The target is the 6-O-methylguanine DNA methyltransferase, DNA binding domain protein, from Oxalobacter.

Target sequence: MNNKVLLPETCSAVVKTSFGSIGVLTQFGKVKAIHIFPGMFLEKMPHDALSAEAVRQIQHYLAKPGMRLDLPVDMDGMEIHRKIWMELMAIPCGEVKTYGELGSILHFSPKVISEACEANPLALYIPSHRAIAISGPKGPVGEGDPSHPLVRIKYWLLKHEGFLHV

Starting binder sequence: PSAEEVLEDVLTLPFGILLMPDRFKSYKEAKKKLRKLMTEKLKENGYEEGDEEFKIMFKIAEENFKRWKKKMVGDDDDDN

A model of the two together, with the target as the first chain:
Amino acid sequence: MNNKVLLPETCSAVVKTSFGSIGVLTQFGKVKAIHIFPGMFLEKMPHDALSAEAVRQIQHYLAKPGMRLDLPVDMDGMEIHRKIWMELMAIPCGEVKTYGELGSILHFSPKVISEACEANPLALYIPSHRAIAISGPKGPVGEGDPSHPLVRIKYWLLKHEGFLHV
Amino acid sequence: PSAEEVLEDVLTLPFGILLMPDRFKSYKEAKKKLRKLMTEKLKENGYEEGDEEFKIMFKIAEENFKRWKKKMVGDDDDDN
Repeated sequence: MNNKVLLPETCSAVVKTSFGSIGVLTQFGKVKAIHIFPGMFLEKMPHDALSAEAVRQIQHYLAKPGMRLDLPVDMDGMEIHRKIWMELMAIPCGEVKTYGELGSILHFSPKVISEACEANPLALYIPSHRAIAISGPKGPVGEGDPSHPLVRIKYWLLKHEGFLHV
Repeated sequence: PSAEEVLEDVLTLPFGILLMPDRFKSYKEAKKKLRKLMTEKLKENGYEEGDEEFKIMFKIAEENFKRWKKKMVGDDDDDN
């Protein structure tokens, strides 16, 4: 499934946050998607045990960053994207890497890194917010608007993790 | 909106500017765009350039732009 926006009504659970909402989709005993919605949606109680556990871990992360989400996931995607997602998962909380740095590590162009971040099916689990576009093609955030909702979410997450000091 | 909410909105601007592809033409151009956007944001929320709160929020945002640029892009000696 390409990068279609997951709708809140199709999620197995929806959690409110200070920056929007997070939806979780579970299928066949795996977490299929974790999506950050920029808008505020009505909370949806988890409809199965796995979505309840995913919500618990997400809420724990929102209260106190640092621990990696430990969930059975369905990390479906192109082999090149899965390699990039695995490298993203190696970036510690409170740190970032540029698309150029990731590209140098993996021998992919910064554009390919950007595309993998945009294709991330599991927000927070695959911490693509820790990858930043400093030069070259723009990342998965909005069309050059510094006030775009996706920029604000990335700001919040990096501040929450302690990378950005106010 | 509260002053805290306005400050949070203003603070996203220095971060957002650093993520824009065309900001790398020069540091001076990025800073000029940031100052314009911050002025617009503060005025939209009822602050004027002479207000103490305007000056405080503006200063905080500029200081964070400098710190975050250094952390995200690295030390910059080419202006010397």

All structures and outcomes here are computed predictions, and none has been tested by experiment.

The first design makes the replacement Ile17Val in helix 1 of the starting binder, which serves as the template. Ile17 rests against the target's Pro146. The modelled interface deteriorates sharply, and the binder can no longer be placed with confidence. Valine is just one methyl group smaller, which suggests that the fit against the proline ring is exacting.

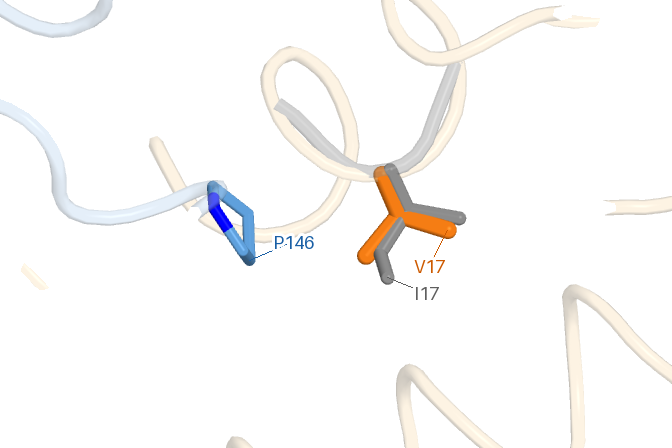
Ile17Val overlaid on the template's pose beside target Pro146, with the old side chain gray, the new one orange and the target blue. Each close-up shows one of several predicted models, with close polar atoms joined by dashes; the text counts only contacts that most of the models share.

The next design combines Arg23Ser, Phe24Ile, Leu37Asp and Arg67Ile. Binder Arg23 and Phe24 have no stable target contact, Leu37 in helix 2 grazes target Pro146, and Arg67 in helix 3 hydrogen-bonds to the backbone of target His165. A large deterioration of the modelled interface follows, with no reliable pose. The lost arginine or a charge in place of leucine could be responsible.

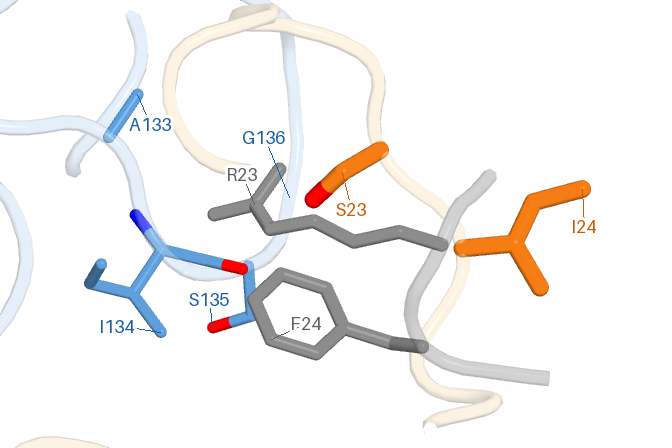
Arg23Ser and Phe24Ile overlaid on the template's pose, with target Ala133 to Gly136.

Leu13Phe enlarges a helix 1 residue that only brushes the target's Pro146 and Ser147. The modelled interface deteriorates badly, leaving the pose uncertain. Such light contacts do not explain this, though a rigid ring may not fit here.

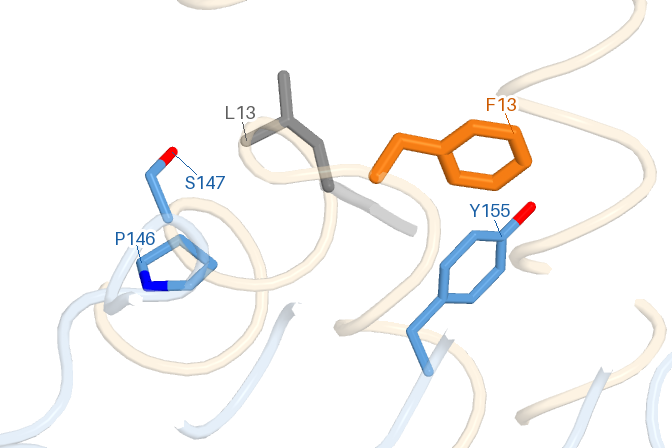
Leu13Phe on the template's pose, with target Pro146, Ser147 and Tyr155.

Leu11Tyr, Ile17Trp, Arg67Gly and Lys71Ile come together. Binder Leu11 lies against target Val166 and Ile17 against Pro146, while Arg67 and Lys71 hydrogen-bond to the target backbone at His165 and Phe163. Here the modelled interface deteriorates greatly, and no dependable placement emerges. Neither glycine nor isoleucine can supply those side-chain hydrogen bonds, and the new rings may add crowding.

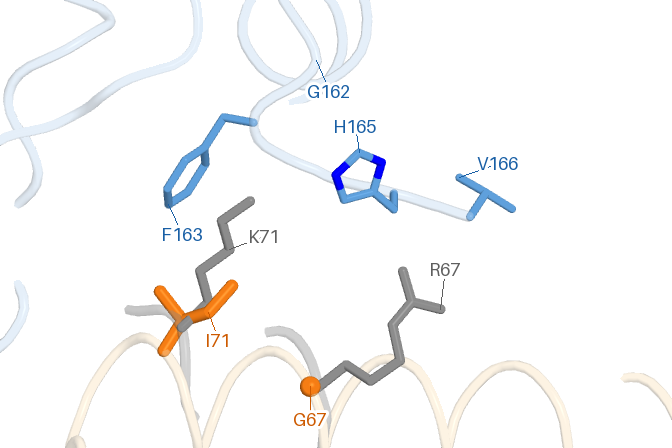
Lys71Ile and Arg67Gly on the template's pose, with target Phe163, His165 and Val166.

Another design carries Leu11Asp, Thr12Val, Ile17Val and Ile56Lys. Binder Leu11 touches target Val166, Thr12 meets Arg152 and Tyr155, Ile17 meets Pro146, and Ile56 in helix 3 has no lasting target contact. The modelled interface deteriorates severely and the pose is unresolved. Ile17Val does that alone, so little can be learned about its companions.

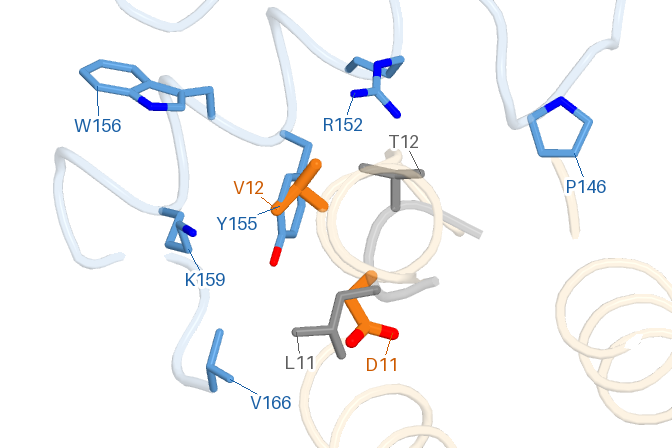
Thr12Val and Leu11Asp on the template's pose, with target Arg152, Tyr155 and Val166.

Glu8Ile, Leu11Gly, Leu13Ile and Pro21Asn all fall in helix 1. Binder Glu8 forms a salt bridge with target Lys159 and Leu11 contacts Val166. Leu13 skims target Pro146 and Ser147, as Pro21 does Gly136 and Lys138. The result is a steep deterioration of the modelled interface, without a trustworthy pose. Plausible causes include removing the acid and putting flexible glycine in a helix.

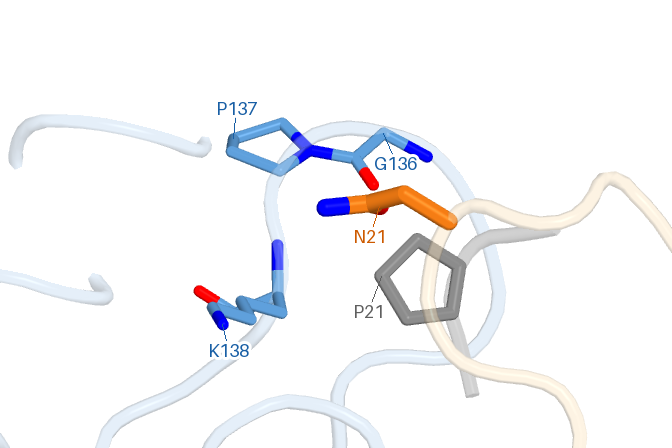
Pro21Asn on the template's pose, with target Gly136, Pro137 and Lys138.

Glu8Tyr and Leu13His revisit two of those positions, joined by Met20Val and Lys71Trp. Binder Met20 in helix 1 lies over target Gly144 and Pro146, and Lys71 both leans on Phe163 and bonds to its backbone. The modelled interface deteriorates heavily, and the binder's position is unclear. The new side chains probably cannot reproduce the salt bridge to target Lys159 or the reach of methionine and lysine.

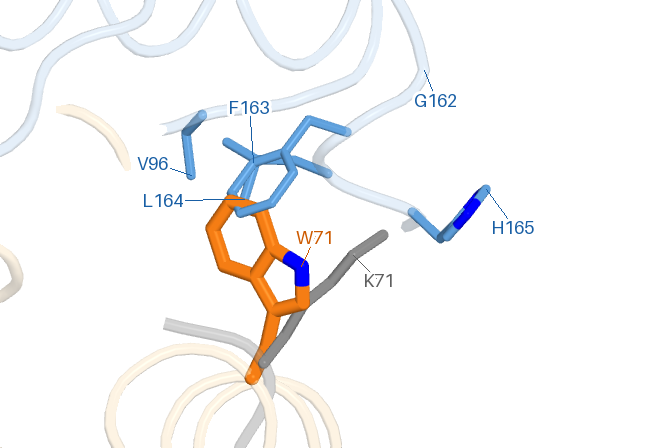
Lys71Trp on the template's pose, with target Val96, Phe163 and His165.

Met20Leu alone alters the side chain covering target Gly144 and Pro146. The modelled interface deteriorates markedly, with no convincing pose. Both replacements tried here are branched and shorter, so this surface may need methionine's slender, flexible chain.

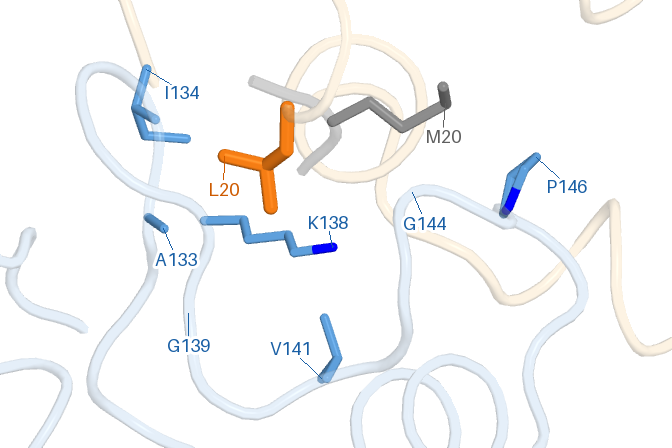
Met20Leu on the template's pose, with target residues including Val141, Gly144 and Pro146.

Lys33Tyr changes a helix 2 residue that has no consistent contact with the target. The modelled interface improves, and this design becomes the template. Tyr33 just reaches target Pro146, while binder Arg23 now lies near the like-charged target Lys138. These contacts hardly explain the gain, although the ring might steady the binder beside the proline.

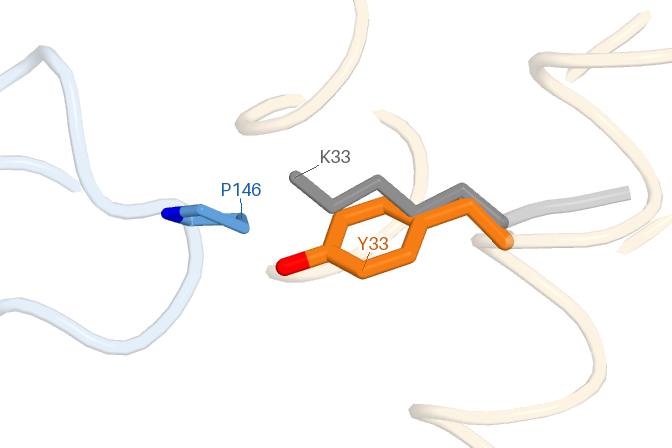
Lys33Tyr with target Pro146.

On that template come Thr12Val, Pro14Ala, Leu19Glu and Met72Ile. In helix 1, Thr12 touches target Arg152 and Tyr155, Pro14 has no regular partner, and Leu19 meets Ile132. Met72 in helix 3 sits against target Ile132, Ile134 and Phe163. Together they improve the modelled interface, and all four are carried forward.

Glu19 still touches Ile132 and adds a salt bridge to target Lys154 and a hydrogen bond to the Ala133 backbone. Val12 adds target Val151, and Ile72 keeps methionine's partners. Elsewhere, binder Glu8, Leu13 and Phe15 gain packing on target Tyr155, Ser147 and Ile132 respectively, while Pro21 loses contact with Ile134 and Arg23 leaves Lys138. Glutamate plausibly suits a site that mixes nonpolar surface with positive charge, and alanine may regularize the helix, but no replacement is isolated.

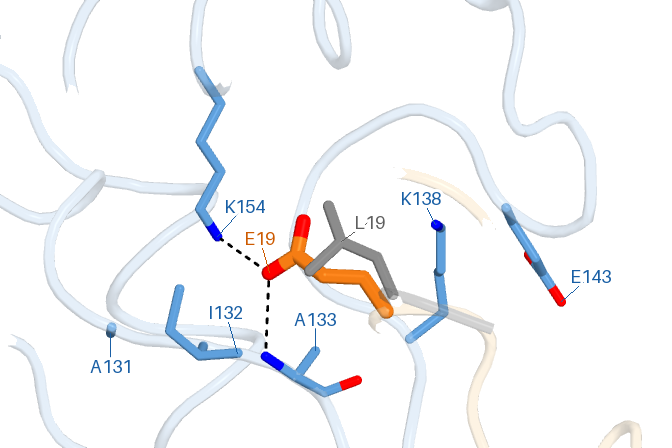
Leu19Glu with target residues including Ile132, Ala133 and Lys154.

The following design brings Phe15Leu, Pro21Ile, Tyr27Phe and Glu40Lys. Binder Phe15 in helix 1 sits among target Ile132, Val151, Lys154, Tyr155, Leu158 and Leu164, and Pro21 touches Lys138. The two helix 2 residues make no stable target contact. With this set the modelled interface improves, giving a new template.

Leu15 retains only Val151, Lys154 and Tyr155, and Ile21 settles against target Ile134. Binder Asp22 gains hydrogen bonds to the target backbone at Ser135 and Gly136, and Glu8 gains a salt bridge to Arg152. Binder Leu13 and Ile72 lose their contacts with Ser147 and Ile134, and Trp68 loses its bond to the His165 backbone. A closer fit along the target's loop may outweigh these losses, though the credit belongs to the set.

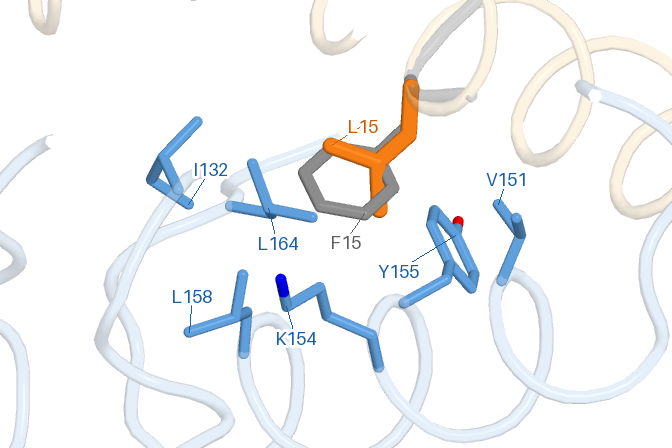
Phe15Leu with target residues including Val151, Lys154 and Tyr155.

Asp9Gln, Leu11Phe, Asn64Gln and Trp68Ser span helices 1 and 3. Binder Asp9 pairs with target Arg152, Leu11 touches Tyr155 and Val166, Asn64 grazes His165 and Val166, and Trp68 rests on Tyr155 and Leu164. The modelled interface deteriorates sharply, and no pose is reliable. Losing both a salt bridge and a large aromatic surface is a likely reason.

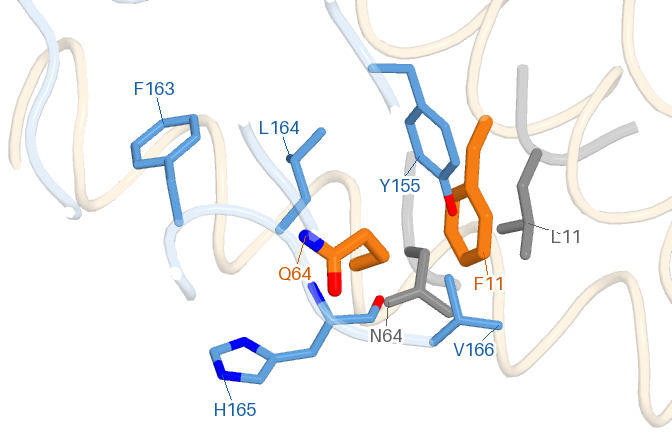
Leu11Phe and Asn64Gln with target Tyr155, His165 and Val166.

Val12Ile, Leu15Gly, Arg23Tyr and Ile72Asp are tried next. Binder Val12 and Leu15 share target Val151 and Tyr155, and Ile72 touches Ile132 and Phe163. In this template, Arg23 lies along target Pro140 and Glu143 and bonds to the Gly142 backbone. A severe deterioration of the modelled interface leaves the placement in doubt. Glycine removes a packing side chain and aspartate brings charge to a nonpolar patch, and either could be costly.

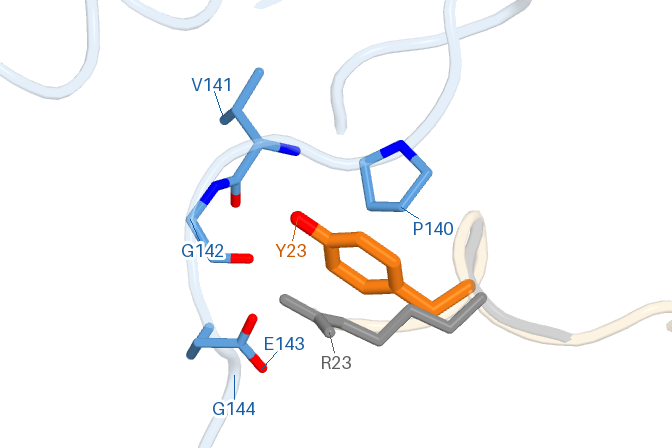
Arg23Tyr on the template's pose, with target Pro140 to Gly144.

A further design has Gly16Ala, Asp22Asn, Asn64Ser and Ile72Pro. Binder Gly16 lightly touches target Pro146 and Val151, and Asp22 bonds to the Ser135 and Gly136 backbone while resting on Pro140. Asn64 skims the target's last two residues, and Ile72 meets Ile132 and Phe163. The modelled interface deteriorates greatly. The binder shifts, none of the new residues holds a contact, and its Leu15, Ile17 and Leu18 part from target Lys154, Pro146 and Ile134. Proline may distort helix 3, alanine may crowd a close approach, and asparagine accepts hydrogen bonds less strongly than aspartate.

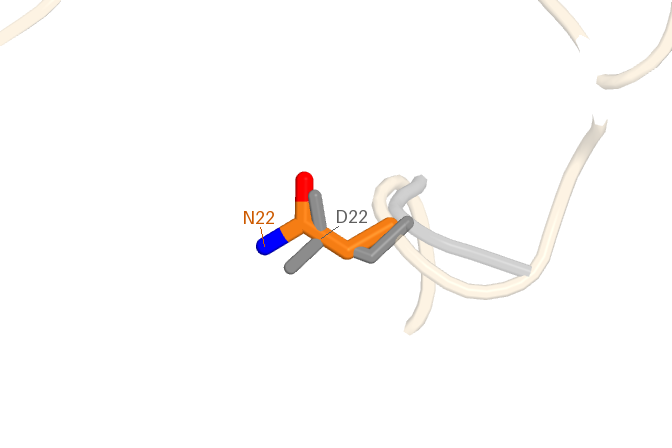
Asp22Asn with the template laid onto the new pose, where no target residue is near enough to draw.

Glu19Trp replaces only the acid that touches target Ile132, bonds to the Ala133 backbone and pairs with Lys154. The modelled interface deteriorates steeply. Trp19 lies against Ala133, Val151 and Lys154, and binder Leu13 and Asp22 pick up Ser147 and Ile134, but both polar links disappear. Nonpolar bulk apparently cannot substitute for them, which also fits the earlier gain when leucine gives way to glutamate.

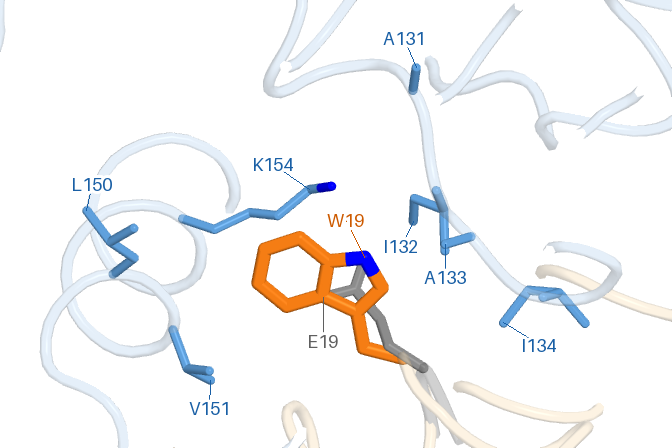
Glu19Trp with target residues including Ala133, Val151 and Lys154.

Val12Glu, Leu18Ile, Leu37Ile and Ile72Thr involve all three helices. Binder Val12 contacts target Val151, Arg152 and Tyr155, Leu18 rests on Ile134, Leu37 brushes Pro146, and Ile72 meets Ile132 and Phe163. The modelled interface deteriorates by a wide margin.

Glu12 loses Val151 and Ile18 only grazes the target, while Ile37 closes on Pro146 and Thr72 keeps its partners. Binder Glu8 trades Arg152 for Lys159 and a hydrogen bond to Tyr155, and Leu13 gains Ser147. Glu19 loses its packing on Ala133, and Asp22 its bond to Gly136. Added polarity at positions 12 and 72 and looser packing at 18 may all contribute.

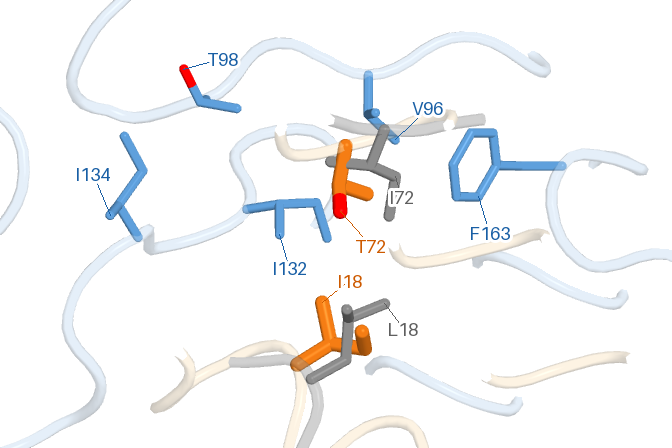
Ile72Thr and Leu18Ile with target Ile132, Ile134 and Phe163.

The best design overall is the template carrying Thr12Val, Pro14Ala, Phe15Leu, Leu19Glu, Pro21Ile, Tyr27Phe, Lys33Tyr, Glu40Lys and Met72Ile. Its modelled interface is greatly improved over the start and is predicted with confidence.

Final binder sequence: PSAEEVLEDVLVLALGILEMIDRFKSFKEAKKYLRKLMTKKLKENGYEEGDEEFKIMFKIAEENFKRWKKKIVGDDDDDN

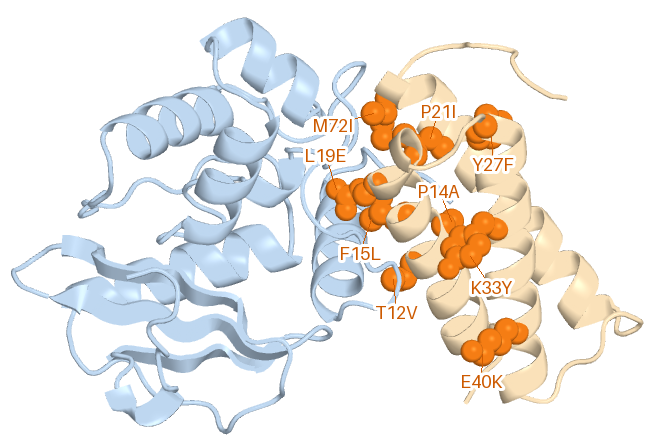
The whole final complex, with the target pale blue, the binder pale orange and the side chains that differ from the start as orange spheres.

The predictions favor a binder whose helix 1 presents closely fitted nonpolar side chains. Val12 and Leu15 cover target Val151 and Tyr155, Leu11 meets Tyr155 and Val166, and Leu18 and Ile21 meet Ile134. Binder Leu13, Ile17 and Met20 gather around target Pro146, where shape appears critical, since a single nonpolar replacement at each makes the starting modelled interface deteriorate sharply.

They also favor specific polar partners around that packing. The best supported is binder Glu19, which joins target Lys154 and the Ala133 backbone. Acids at binder positions 8 and 9 face target Arg152, while Asp22 and Arg23 bond to the backbone of the target's loop. In helix 3, Arg67 and Lys71 reach the backbone of the target's tail, and nonpolar Trp68, Ile72 and Val73 cover target Leu164, Ile132 and Ile134 respectively. Tyr33 in helix 2 is favored despite its slight contact.

The predictions argue against shortening Ile17, branching at position 20, and putting phenylalanine at 13 or tryptophan at 19. With less certainty, because these replacements come in groups, they also disfavor glycine at packing positions, acids at 12 or 72, proline at 72, and removing the side chains that hydrogen-bond to the target's backbone.